The target is a Topo IIA-type catalytic domain-containing protein from Aeromicrobium.

Target sequence: MDDEAHEYTDDDVRRILERLHILQALHDALQRWREVTDVIHSSTSEKHARGRLREFMGFDDVQAQAVMDIQVRRATAEDRERIRRDLDRMKDELAIALEQRRRRRP

Starting nanobody (VHH), numbered sequentially along the chain: QVQLVESGGGLVQAGGSLRLSCAASGFTFRLNWMYWYRQAPGKEREWVAAILVLLGITEYADSVKGRFTISRDNAKNTVYLQMNSLKPEDTAVYYCYVSISGGYWGQGTQVTVSA

Predicted structure:
């Protein structure tokens, strides 16, 4: 019953934040999929599209690349919901990690 | 390679203020907890404050709560420690720290608070 045996380290928090960073970008892009595809379709090259996505969505380079790599099959309602659930699950894991830390320090 | 460089230490009278800086390089700054520690002569190094850089979540040792503020500037990869209402007991070498691959320390900056 007690999963408290796992102690969240600084490395664990870094990994969670890395995953959240990408999942958030995928979720946001898929929520605005028409706008994202319009930006890409109207761009002159992949490099141009990544730059425009960075400005348009507020993405960094890693996020823009992840969005450029989205397979179109992930844009279905079912797959968008799966990504949303993964995002929420990772946010919950971060909350657990932060609460564990808070309990160790007043 | 990870580097942490502290600055901003000095001599100040009790009740005064100082702002310390820690310039960071060689790792992804925003994904990490960053720490200030201090070590007074003849004492063990003790934790002072922490910040989770991305979210700006802060933690403080009881001895400094309400007097010290940790902050960051993501554009400059820099963490700060604003120290107000300084006491002679705050006299120490202040170190910046990040826990990557077992941990990295800066060289430290001396803070001396005179009565």
């Amino acid at each position: 019953m007690d999963d408290e045996a796992h102690e969240y380290t600084d490395d664990d928090v870094r990994r969670i934040l890395e995953r959240l960073h990408i999942l958030q970008a995928l979720h946001d892009a898929l929520q605005r999929w028409r706008e994202v595809t319009d930006v890409i379709h109207s761009s002159t090259s992949e490099k141009h599209a990544r730059g425009r996505l960075r400005e348009f969505m507020g993405f960094d380079d890693v996020q823009a690349q992840a969005v450029m790599d989205i397979q179109v099959r992930r844009a279905t309602a079912e797959d968008r919901e799966r990504i949303r659930r993964d995002l929420d699950r990772m946010k919950d894991e971060l909350a657990i990690a932060l609460e564990q830390r808070r309990r160790r320090r007043p | 390679q990870v580097q942490l460089v502290e600055s901003g230490g000095g001599l100040v009278q009790a009740g005064g203020s100082l702002r310390l800086s820690c310039a960071a390089s060689g790792f992804t700054f925003r994904l990490n907890w960053m720490y200030w520690y201090r070590q007074a002569p003849g004492k063990e190094r003790e934790w002072v404050a922490a910040i989770l850089v991305l979210l700006g979540i802060t933690e403080y040792a009881d001895s400094v709560k309400g007097r010290f503020t940790i902050s960051r500037d993501n554009a400059k990869n820099t963490v700060y420690l604003q120290m107000n209402s300084l006491k002679p007991e705050d006299t120490a070498v202040y170190y910046c720290y990040v826990s990557i691959s077992g941990g990295y320390w800066g060289q430290g900056t001396q803070v001396t608070v005179s009565a």

All structures and binding effects described here are inferred by computation rather than measured.

## Design 1: Tyr35

The binder's tyrosine 35 is mutated to phenylalanine, and the predicted result is a large setback. In the starting design, which is the first baseline, this CDR1 residue packs against and hydrogen-bonds to the target's Asp10 and Arg101. Phenylalanine lacks only the hydroxyl group, yet no reliable complex emerges, suggesting that those hydrogen bonds help anchor the binder.

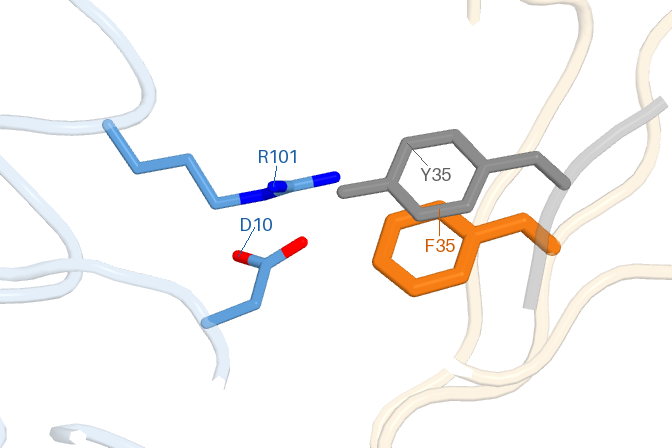
Tyrosine 35 (gray) to phenylalanine (orange), with the target's Asp10 and Arg101 in blue. Throughout, dashed lines are the polar contacts of just the one model drawn; the description keeps to bonds found in a majority of the models.

## Design 2: Trp33

The binder is changed from tryptophan 33 to phenylalanine, and severely impaired binding is predicted to follow. Trp33, also in CDR1, lies against the target's Asp10 and Arg101. The variant cannot be placed with confidence, perhaps because a single ring covers too little of this surface.

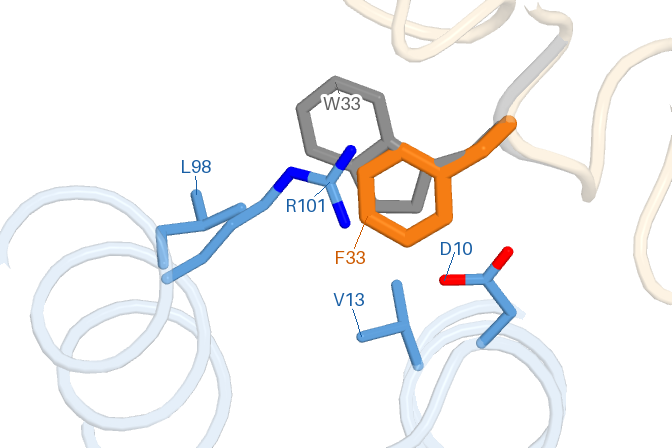
Tryptophan 33 to phenylalanine, overlaid on the baseline pose, with target Asp10, Val13, Leu98 and Arg101.

## Design 3: Trp33

In this model, mutating tryptophan 33 to leucine appears to leave the nanobody far worse at binding. Again the binding geometry is uncertain. Leucine is hydrophobic, but probably cannot replace the broad, flat face that tryptophan presents to the target's Asp10 and Arg101.

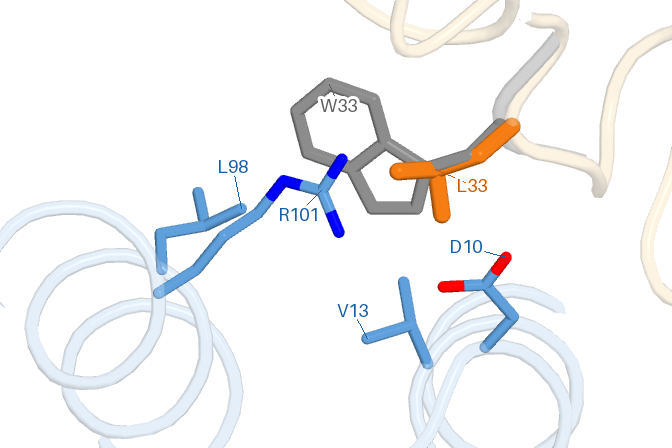
Tryptophan 33 to leucine, overlaid on the baseline pose, with target Asp10, Val13, Leu98 and Arg101.

## Design 4: Ala50

With alanine 50 mutated to glutamate, affinity is expected to fall sharply. Ala50, in CDR2, only grazes the target's Arg101, whereas glutamate forms salt bridges with both Arg101 and Arg105. However, the binder's Tyr35 and Glu59 stop packing against Arg101, and Glu59 loses its salt bridge. The new carboxylate seems to compete for an arginine that is already well engaged.

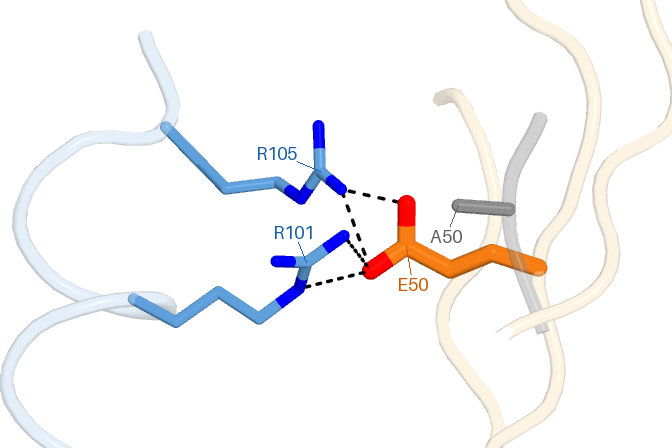
Alanine 50 to glutamate, with target Arg101 and Arg105.

## Design 5: Leu31

The leucine 31 to arginine variant is predicted to bind much less strongly than the baseline. Leu31, in CDR1, rests on the target's helical residues Arg14, Leu17 and Glu18. Arginine yields no dependable pose. Although it could in principle pair with Glu18, its charge may be poorly tolerated beside Arg14 and the nonpolar Leu17.

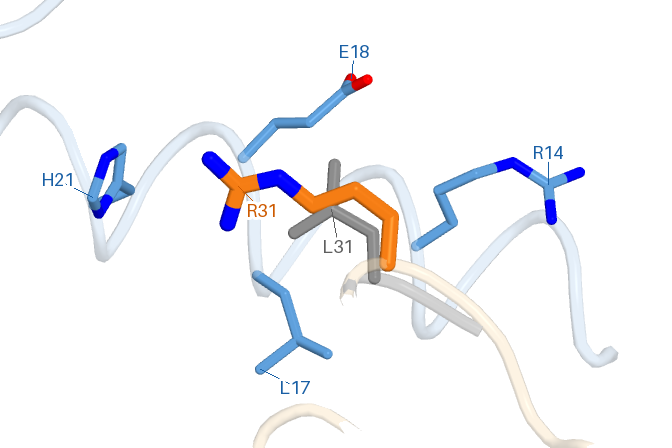
Leucine 31 to arginine, overlaid on the baseline pose, with target Arg14, Leu17, Glu18 and His21.

## Design 6: Tyr35

For tyrosine 35 to glutamine, the prediction is a major setback. Glutamine keeps a hydrogen bond to the target's Arg101 but loses the one to Asp10 and the packing against both. The binder's Arg30 also loses its hydrogen bond to target His21. Together with design 1, this suggests that position 35 needs both ring and hydroxyl.

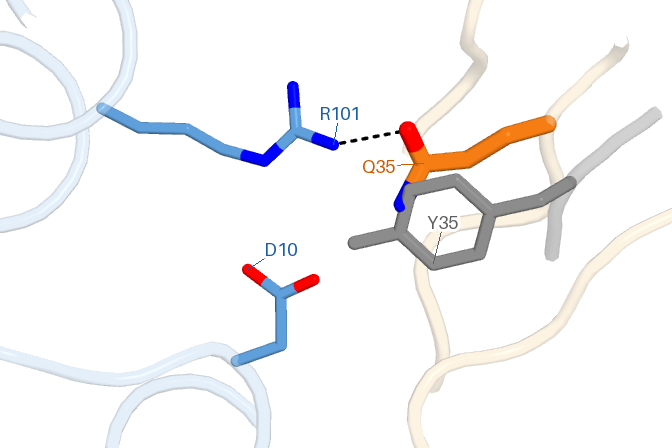
Tyrosine 35 to glutamine, with target Asp10 and Arg101.

## Design 7: Leu31

The binder is changed from leucine 31 to tyrosine, and enhanced binding is predicted to follow. Tyrosine keeps the contacts with the target's Arg14, Leu17 and Glu18 and extends to His21, while the binder's Leu54 gains contact with Leu17. The longer, uncharged side chain plausibly helps by covering another turn of helix. This design becomes the baseline.

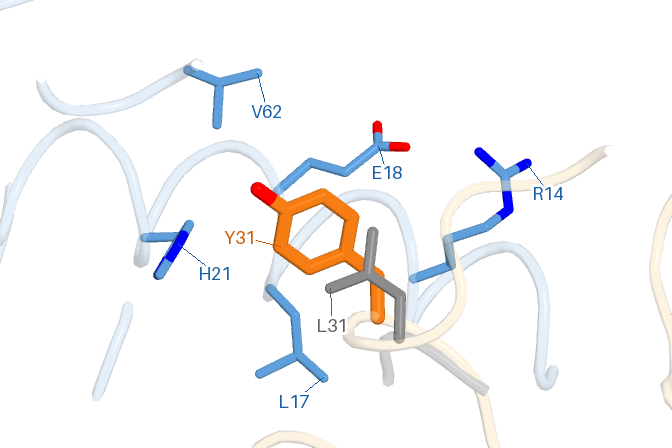
Leucine 31 to tyrosine, with target Arg14, Leu17, Glu18, His21 and Val62.

## Design 8: Trp33

In this model, mutating tryptophan 33 to tyrosine appears to weaken binding. In the baseline, Trp33 touches the target's Asp10, Leu98 and Arg101. Tyrosine trades Leu98 for Val13 and adds a hydrogen bond to Arg101, but packing is lost between binder Arg30 and target His21, and between binder Glu59 and target Arg101. The added bond apparently cannot compensate, and Trp33 stays.

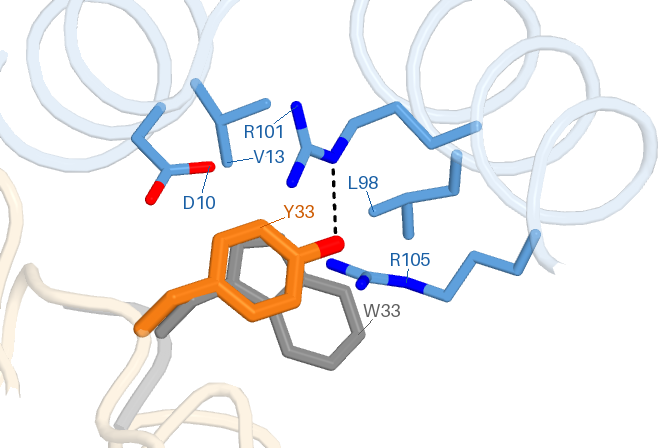
Tryptophan 33 to tyrosine, with target Asp10, Val13, Leu98, Arg101 and Arg105.

## Design 9: Ser99

With serine 99 mutated to tyrosine, affinity is expected to increase. Ser99, in CDR3, touches only the target's Asp10, whereas the ring also reaches Asp11. The binder's Ser101 gains hydrogen bonds to Asp11, including through the backbone, and its Arg30 shifts its packing from target His21 to Val62. The gain probably reflects fuller engagement of CDR3. The baseline now carries Tyr31 and Tyr99.

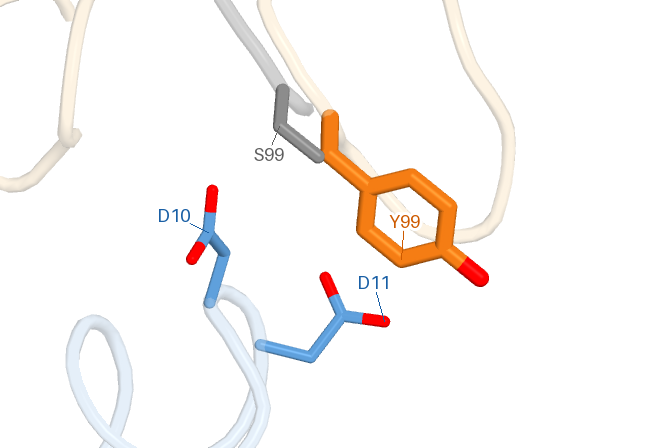
Serine 99 to tyrosine, with target Asp10 and Asp11.

## Design 10: Glu59

The glutamate 59 to tryptophan variant is predicted to bind far less strongly than the baseline. Glu59, in CDR2, lies against the target's Arg101 and Arg105 and forms salt bridges with both. With a bulky, neutral ring in its place, no convincing complex is found, which points to a need for negative charge here.

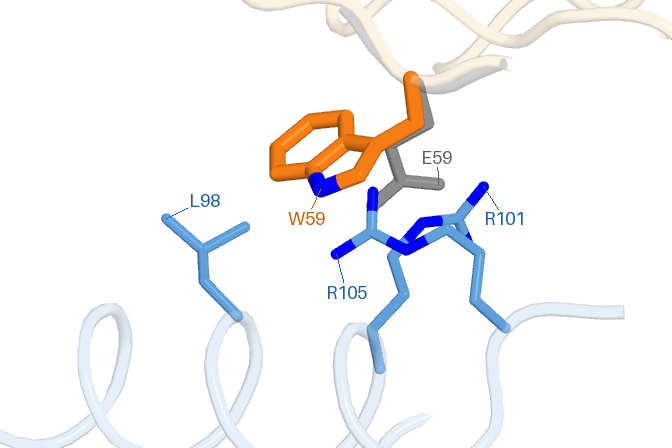
Glutamate 59 to tryptophan, overlaid on the baseline pose, with target Leu98, Arg101 and Arg105.

## Design 11: Leu54

Mutating leucine 54 to glycine amounts to a predicted setback. This CDR2 leucine covers the target's Leu17 and His21, while glycine makes no lasting contact. The binder's Arg30 exchanges packing against target Val62 for a hydrogen bond to His21. Lost nonpolar contact, and possibly a looser loop, would explain the decline.

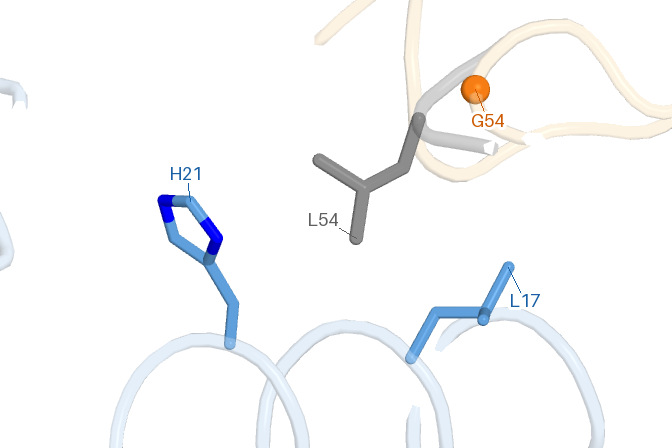
Leucine 54 to glycine, with target Leu17 and His21.

## Design 12: Leu52

The binder is changed from leucine 52 to methionine, with essentially no net effect on predicted binding. Leu52, in CDR2, contacts the target's Val13 and Leu17, and methionine retains only Leu17. A similarly sized hydrophobic residue seems adequate but offers no advantage, so the baseline keeps leucine.

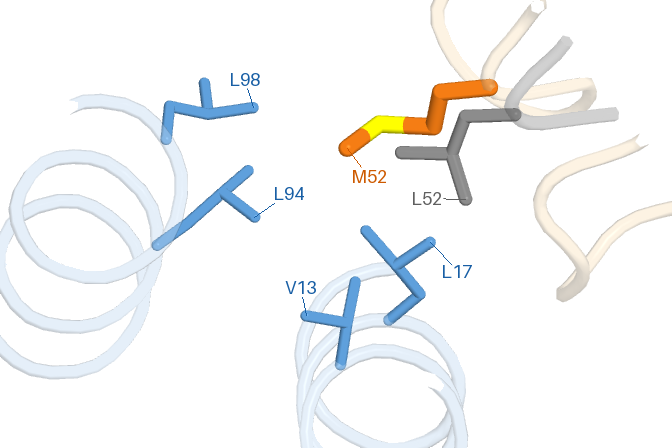
Leucine 52 to methionine, with target Val13, Leu17, Leu94 and Leu98.

## Design 13: Trp33

Modelled now alongside Tyr99, tryptophan 33 to tyrosine again appears to leave a poorer binder. Both rings touch the target's Asp10, Val13 and Arg101, and tyrosine adds a hydrogen bond to Arg101. Yet the binder's Tyr35 and Glu59 lose their packing against that arginine, and Glu59 its salt bridge to it. As in design 8, the cost seems to fall on other interface residues.

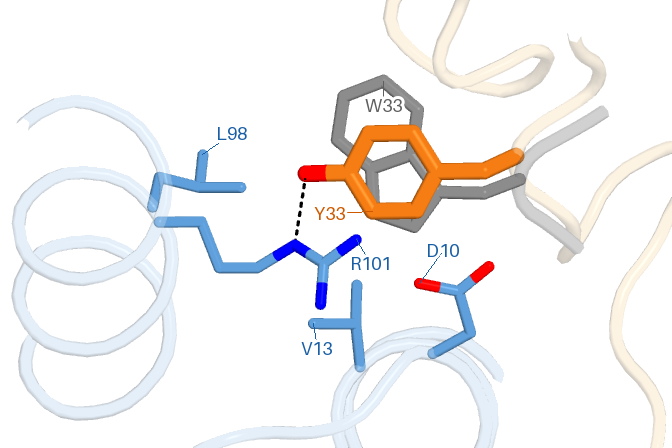
Tryptophan 33 to tyrosine, with target Asp10, Val13, Leu98 and Arg101.

## Design 14: Tyr31

If tyrosine 31 is returned to leucine, affinity is expected to decrease. Leucine holds the target's Leu17 and Glu18 but not Arg14 or His21, and the binder's Leu54 loses contact with target Leu17 and His21. Binder Arg30 moves from target Val62 to His21. The reversal suggests that Tyr31 contributes both directly and by supporting Leu54.

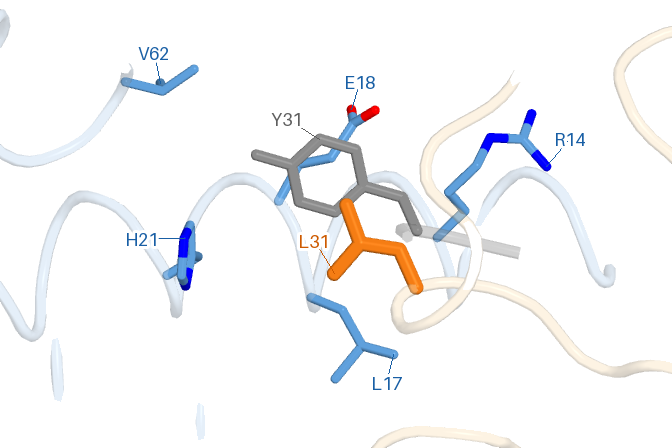
Tyrosine 31 to leucine, with target Arg14, Leu17, Glu18, His21 and Val62.

## Design 15: Arg30

The arginine 30 to threonine variant is predicted to bind less strongly than the baseline. Arg30, in CDR1, forms a salt bridge with the target's Asp61 and leans on Val62. Threonine, short and neutral, maintains neither contact, which is the likely cause. In addition, binder Trp33 and Leu54 lose touch with target Val13 and His21, respectively, and binder Lys65 approaches the target's like-charged Arg105.

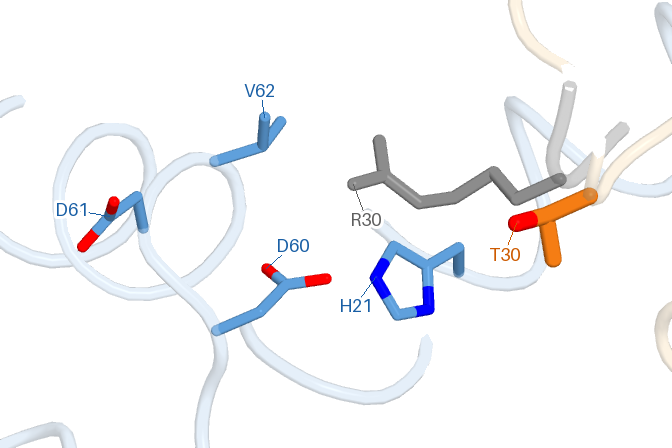
Arginine 30 to threonine, with target His21, Asp60, Asp61 and Val62.

## Design 16: Trp33

On the current baseline, tryptophan 33 to leucine is a large predicted setback. Leucine touches the target's Val13 and Arg101 but misses Asp10. The binder's Leu52 switches from target Val13 to Leu98, and its Tyr35 and Arg30 stop packing against target Arg101 and Val62, respectively. A smaller side chain here appears to unsettle the wider interface.

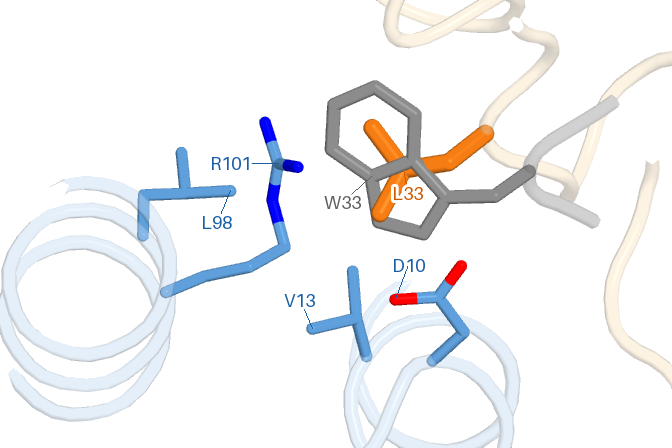
Tryptophan 33 to leucine, with target Asp10, Val13, Leu98 and Arg101.

## Design 17: Trp33

The binder is changed from tryptophan 33 to serine, and the computed consequence is severe impairment. The variant has no well-defined placement on the target. Serine is presumably much too small to span the target's Asp10, Val13 and Arg101 as the indole ring does.

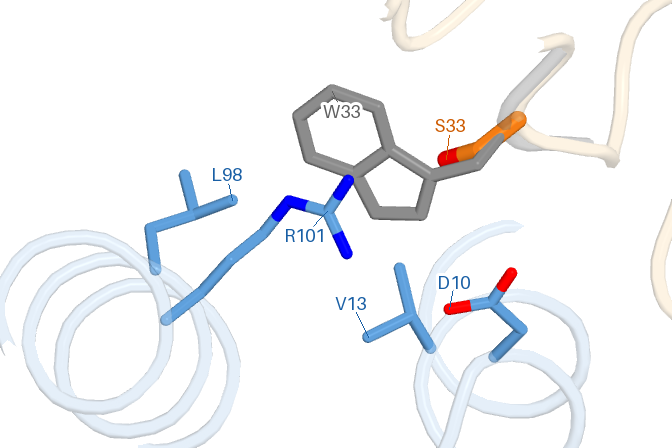
Tryptophan 33 to serine, overlaid on the baseline pose, with target Asp10, Val13, Leu98 and Arg101.

## Design 18: Leu54

In this model, mutating leucine 54 to tyrosine appears to leave binding about the same. Tyrosine preserves the packing against the target's Leu17 and His21 and hydrogen-bonds to His21. The binder's Arg30 also bonds to that histidine but lets go of target Val62. Gains and losses may cancel, and Leu54 is retained.

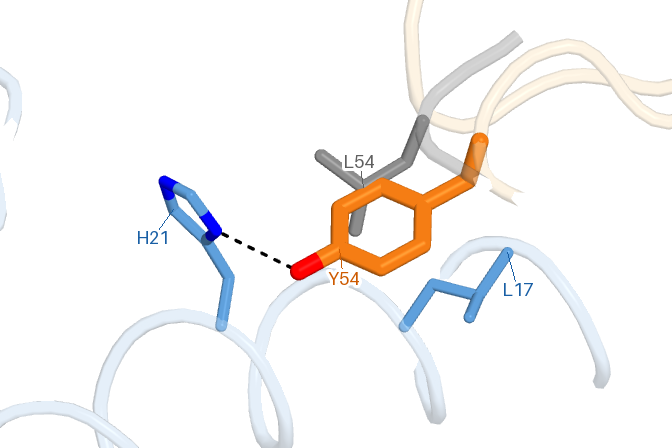
Leucine 54 to tyrosine, with target Leu17 and His21.

## What the target asks of a binder

The best design overall combines leucine 31 to tyrosine with serine 99 to tyrosine. It is predicted to bind better than the starting nanobody, and its interface is modelled with confidence.

Final sequence: QVQLVESGGGLVQAGGSLRLSCAASGFTFRYNWMYWYRQAPGKEREWVAAILVLLGITEYADSVKGRFTISRDNAKNTVYLQMNSLKPEDTAVYYCYVYISGGYWGQGTQVTVSA

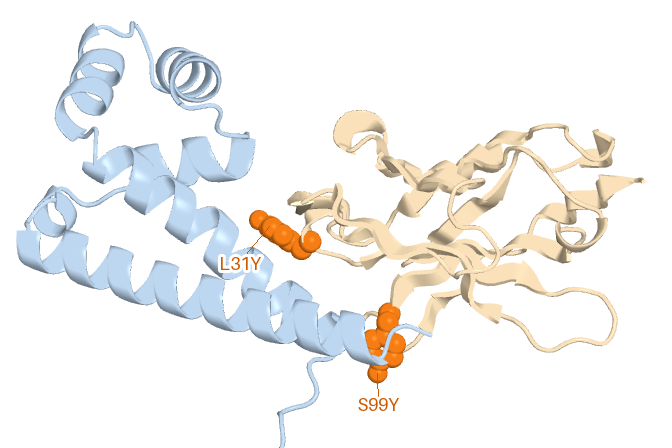
The final complex, with the target in pale blue, the binder in pale orange and the mutated side chains Tyr31 and Tyr99 as orange spheres.

The predictions favor preserving the binder's Trp33, Tyr35 and Glu59 around the target's Arg101. Position 33 prefers the broad indole to every replacement tried. Position 35 appears to need a ring with a hydroxyl to engage target Asp10 and Arg101, and position 59 an acid to pair with target Arg101 and Arg105.

Around this core, the predictions favor wider coverage of the helical surface, with binder Tyr31 reaching from target Arg14 to His21 and binder Tyr99 lying over target Asp10 and Asp11. The target's Leu17 is best met by substantial nonpolar surface: leucine or methionine at binder position 52, and leucine or tyrosine at 54. A long, positive side chain at position 30 suits the target's Asp61 and Val62.

The predictions argue against shrinking these contact residues, placing arginine at position 31 or adding a competing glutamate at position 50. An extra hydrogen bond or salt bridge is unlikely to help when it displaces the existing contacts with the target's Arg101.